Student: Which surface of the target does this nanobody cover?

Tutor: It covers a patch of helix, strand and loop on a DUF3168 domain-containing protein from Acinetobacter, including residues near both ends of the chain. All structures and binding effects here are computed, and would need experiments to confirm them.

Student: The target sequence is: MKQLPIYRILKADAQVFGMLGERIYEDVAPEKTPLPYLVWTDLSGTPNTSLDNITNEDDVMYQVMVYSPNQKTALDIRAAVCNVLQEHSLIDQRIGHYESNTKLFARGFSGSWWLDR

The starting nanobody is: EVQLVESGGGLVQPGGSLRLSCAASGFTFTSSDRIGWVRRAPGKGEELVARLYLEDGSTSYADSVKGRFTISADISKNTAYLQMNSLRVEDTAVYYCARRFSDDDGYYRTKIYWGQGTLVTVSS

Numbering runs sequentially along each chain, without an antibody scheme. What do the binder changes R100E and Y107P do?

Tutor: Predicted binding is far weaker, so the start remains our template, the best design so far. In CDR3, R100 lies against target W114 and hydrogen-bonds to its backbone, while Y107 touches target K2, P5 and L115. The variant cannot be placed reliably, so neither change can be singled out.

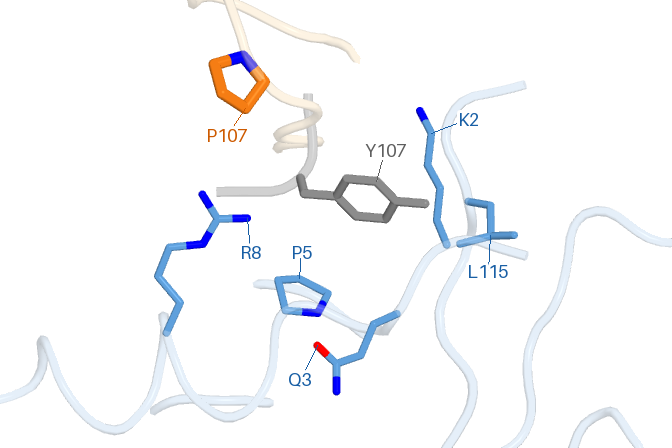
Y107P laid onto the template's pose near target K2, P5 and L115, with the old side chain gray, the new one orange and target residues blue. Dashes in these pictures mark polar contacts in a single prediction; the description keeps to bonds found in a majority of the models.

Student: What about Y53A with G106D?

Tutor: Predicted affinity is higher, and this becomes the template. In CDR2, alanine gives up the tyrosine's contacts with target D58 and R117, while D106 in CDR3 gains a salt bridge to target R8. The binder shifts, losing further links to target R117, and its Y108 gains contacts with target K2, L4 and W113. The CDR3 gains may outweigh the CDR2 losses.

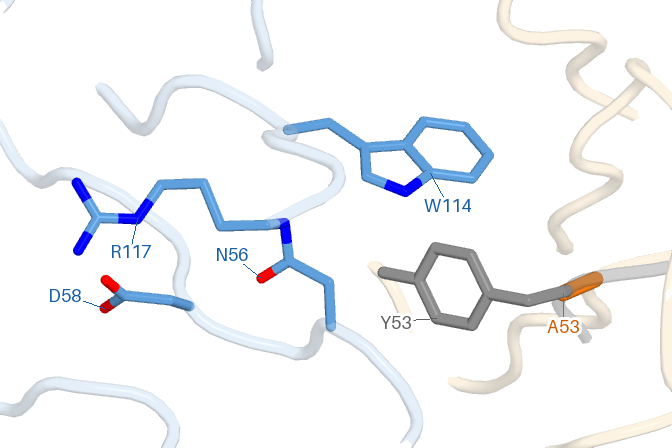
Y53A beside target N56, D58, W114 and R117.

Student: And R51P with Y107P?

Tutor: The modelled interaction gets stronger, and both are carried forward. P51 in CDR2 loses the salt bridge to target D59 but still touches target W114. Binder Y107 only grazes the target in this template, so proline probably sacrifices little. Binder T110 gains hydrogen bonds to target H88 and W113, suggesting an indirect benefit.

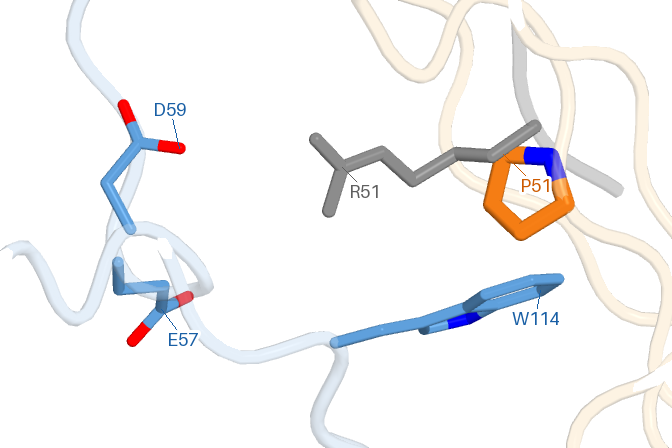
R51P near target E57, D59 and W114.

Student: How do L54P and R100E fare?

Tutor: Predicted binding is greatly reduced, and the template stays. No reliable arrangement emerges. Binder R100 forms a salt bridge with target D116 in the template, so glutamate would plausibly be repelled. L54 has no lasting target contact, though proline there could distort CDR2.

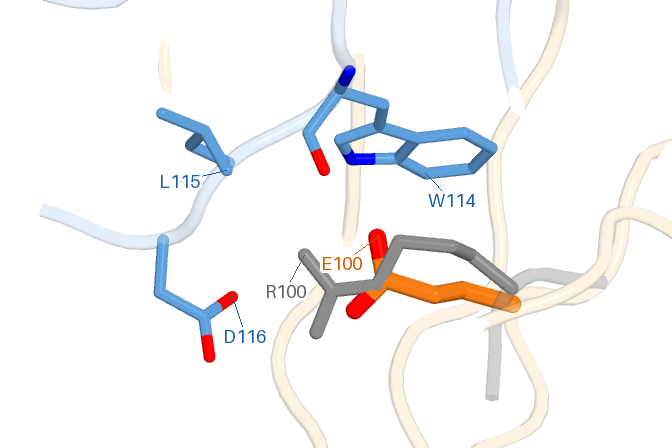
R100E laid onto the template's pose beside target W114, L115 and D116.

Student: What happens with R34Q and A98V?

Tutor: Predicted affinity is much lower, so neither is kept. R34 in CDR1 rests against target W114 and pairs with target D116. Glutamine hydrogen-bonds to both but has no charge, while V98 in CDR3 presses closer to that tryptophan. The lost salt bridge is a likely cost, although valine may contribute.

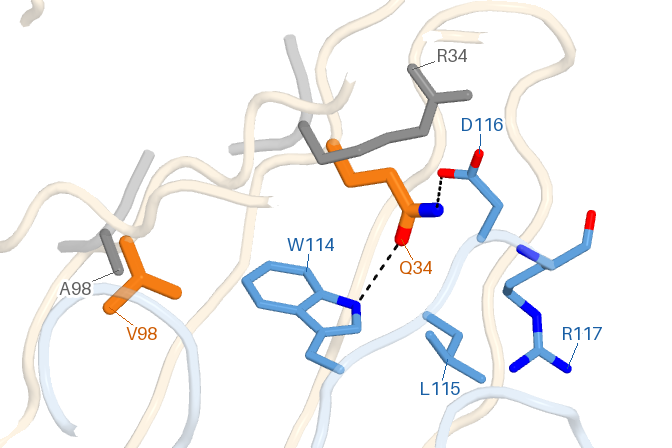
R34Q and A98V with target W114, L115, D116 and R117.

Student: And T110F with I112N?

Tutor: The modelled interaction gets far weaker, and we keep the template. There, these CDR3 residues hydrogen-bond to target E87, H88 and W113, largely through backbone atoms, and the isoleucine lies over target E87, H88 and S89. The variant has no dependable placement. A bulky ring replacing threonine's hydroxyl, or an amide replacing a nonpolar side chain, could spoil this close fit.

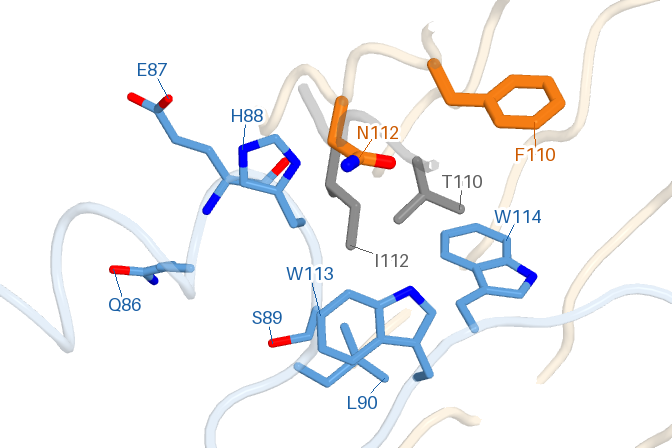
T110F and I112N laid onto the template's pose near target E87, H88, S89 and W113.

Student: What do R34G and R109K do?

Tutor: Predicted binding is weaker, so both are dropped. Glycine loses the salt bridge to target D116 and most contact with target W114, and binder R100 loses its own bridge to that aspartate. K109 in CDR3 avoids the arginine's close approach to the like-charged target R8, but any relief apparently falls short.

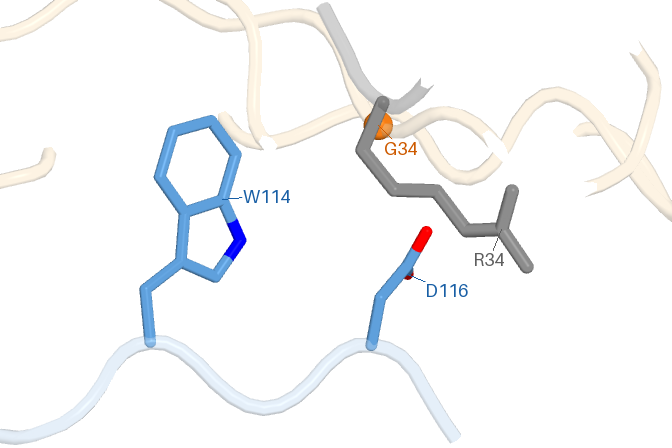
R34G beside target W114 and D116.

Student: How about P51R with R109L?

Tutor: Predicted binding is improved, making this the template. Binder R51 restores the salt bridge to target D59. Leucine removes a positive charge beside target R8 and settles against the nonpolar target P5 and I9, while binder D106 pairs with that arginine again. Both changes make chemical sense, and their shares cannot be separated.

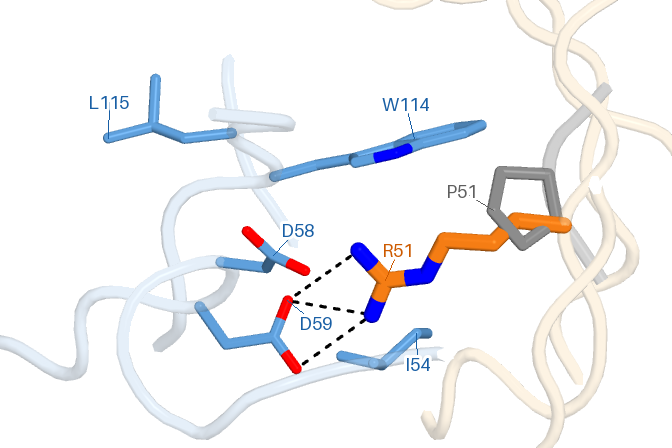
P51R near target I54, D58, D59 and W114.

Student: What follows from R51K and R100F?

Tutor: Predicted affinity is lower, and the template stands. K51 keeps the bridge to target D59. F100 still lies against target W114, but can neither hydrogen-bond to its backbone nor pair with target D116. That makes phenylalanine the likelier cause, since it does only the nonpolar part of arginine's job.

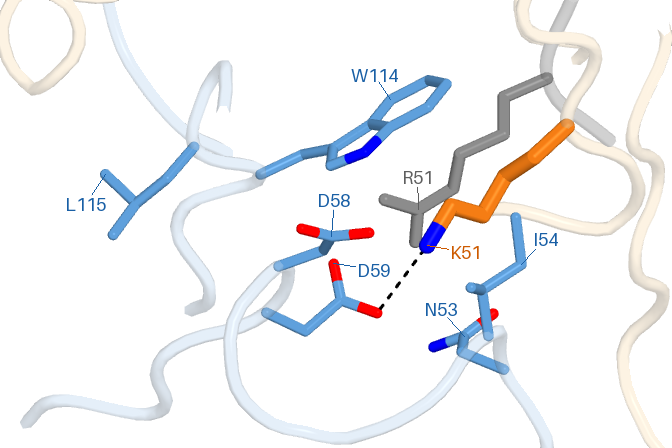
R51K near target D58, D59 and W114.

Student: And R100F with D106K?

Tutor: Predicted binding is much weaker, so neither is adopted. F100 again lacks arginine's polar contacts, and K106 loses the salt bridge to target R8, whose charge it now shares. The binder shifts, and its T110 loses hydrogen bonds to target H88 and W113. Breaking charge pairs at separate sites may compound the cost.

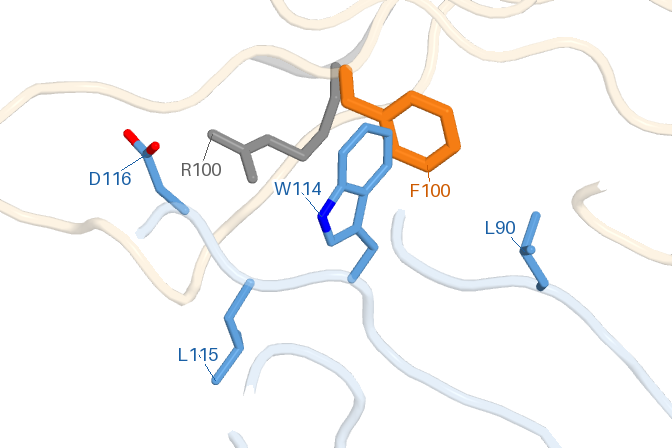
R100F with target L90, W114, L115 and D116.

Student: What about R34E and L109K?

Tutor: The modelled interaction gets much weaker, leaving the template in place. E34 still touches target W114 but puts a negative charge beside target D116. K109 trades leucine's packing against target P5 and I9 for a position near the positive target R8. Both probably replace attraction with repulsion.

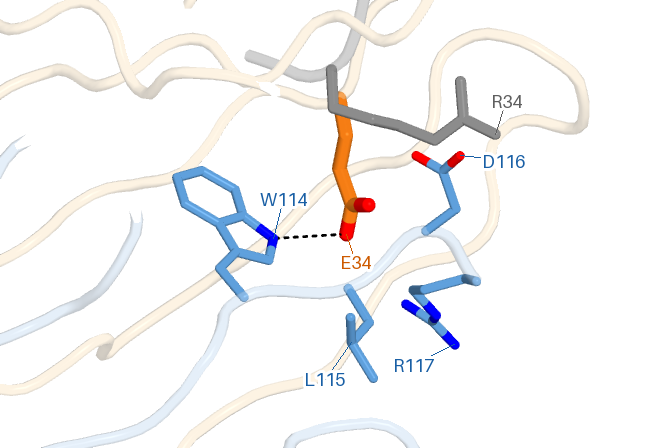
R34E beside target W114, L115, D116 and R117.

Student: How do T59Q and Y108D fare?

Tutor: Predicted affinity is far lower, and both are set aside. Binder position 59, in CDR2, makes no stable contact either way. Y108 spreads across target K2, Q3, L4 and L115, with a backbone hydrogen bond to target W113. Aspartate offers only a salt bridge to target K2, apparently a poor exchange for that broad contact.

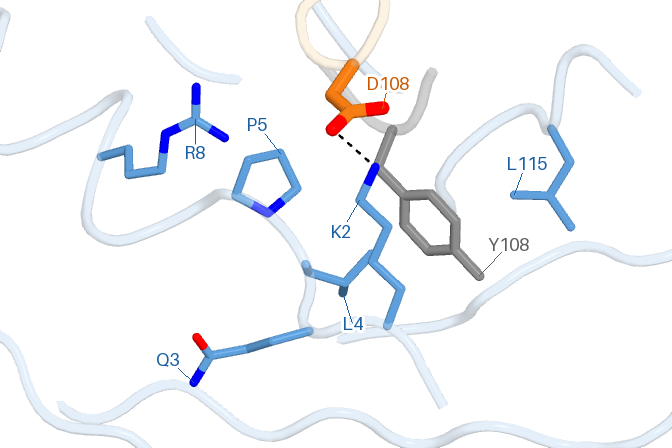
Y108D among target K2, Q3, L4 and L115.

Student: And I35F with Y108R?

Tutor: Predicted binding is essentially unchanged, so the template is retained. Position 35 in CDR1 only brushes target W114 with either side chain. R108 keeps the packing against target K2 and L115 and the backbone bond to target W113, and adds a hydrogen bond to that lysine's backbone. Its long side chain and flat tip may stand in for the ring.

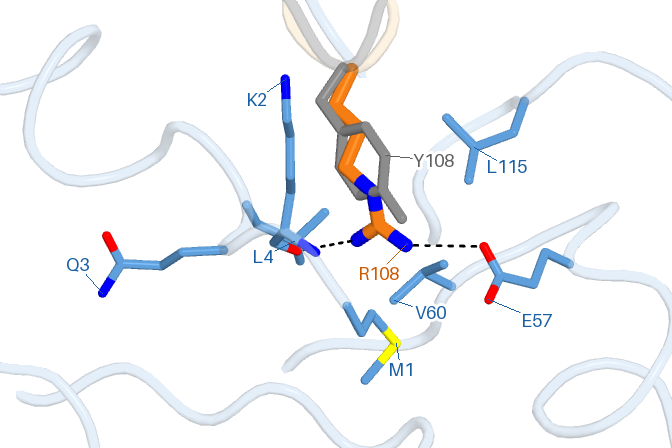
Y108R among target K2, Q3, L4 and L115.

Student: What do R100F and K111Y do?

Tutor: Predicted binding is reduced, and neither is carried forward. F100 again forfeits the bridge to target D116. In CDR3, Y111 leans on target H88, where lysine instead pairs with target E87. The binder shifts and its R34 gains hydrogen bonds to the target backbone, seemingly too little to offset the lost charge pairs.

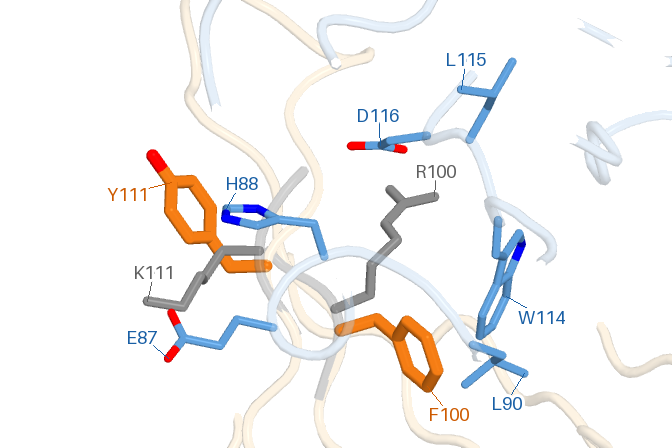
R100F and K111Y with target E87, H88, W114 and D116.

Student: How about R100K with Y108Q?

Tutor: The modelled interaction gets far weaker, so the template holds. K100 preserves arginine's kinds of contact with target W114 and D116. Q108 reaches target K2 and Q3 but loses target L4, L115 and W113, and binder T110 loses hydrogen bonds too. This points toward glutamine, without clearing lysine.

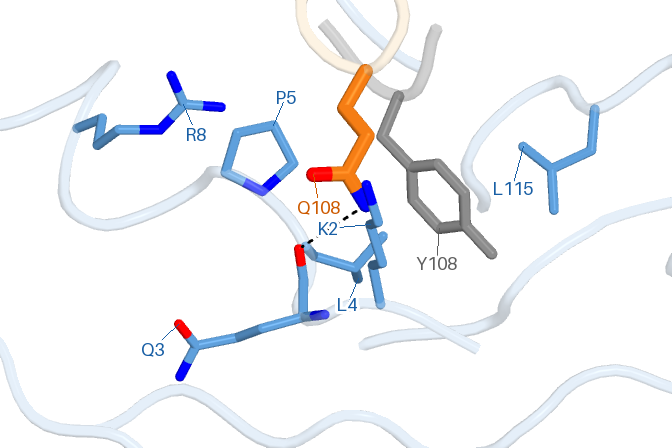
Y108Q among target K2, Q3, L4 and L115.

Student: Which design comes out best overall?

Tutor: The template carrying Y53A, G106D, Y107P and R109L, with arginine back at position 51. Its predicted binding is far stronger than the start's, and its interface is modelled with confidence.

Its sequence is: EVQLVESGGGLVQPGGSLRLSCAASGFTFTSSDRIGWVRRAPGKGEELVARLALEDGSTSYADSVKGRFTISADISKNTAYLQMNSLRVEDTAVYYCARRFSDDDDPYLTKIYWGQGTLVTVSS

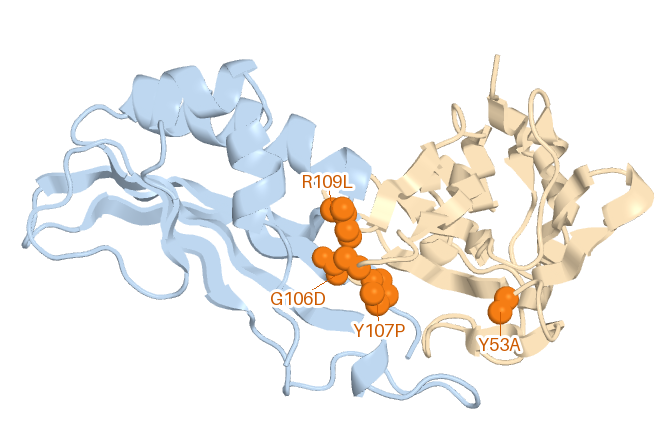
The whole final complex, with the target pale blue, the binder pale orange and side chains that differ from the start as orange spheres.

Student: What does this target want from a binder?

Tutor: The predictions favor matched charges: binder arginines at 34 and 100 that lie against target W114 and pair with target D116, a positive residue at 51 for target D59, lysine at 111 for target E87, and aspartate at 106 for target R8. The pair at 51 looks the most dispensable.

They also favor a closely fitted CDR3. That means tyrosine or perhaps arginine at 108 spanning target K2 and L115, leucine at 109 against target P5 and I9, and threonine at 110 and isoleucine at 112 along target E87 to S89. In the framework, binder V38, E46 and the binder's own W114 cover target L90, and binder L48 meets target W114, though no variant tests them.

Because the changes come in pairs, each preference is an inference. The predictions argue against like charges facing target D116 or R8, losing the positive charge at binder 34 or 100, shorter polar residues at 108, and disturbing the fit of 110 and 112 together.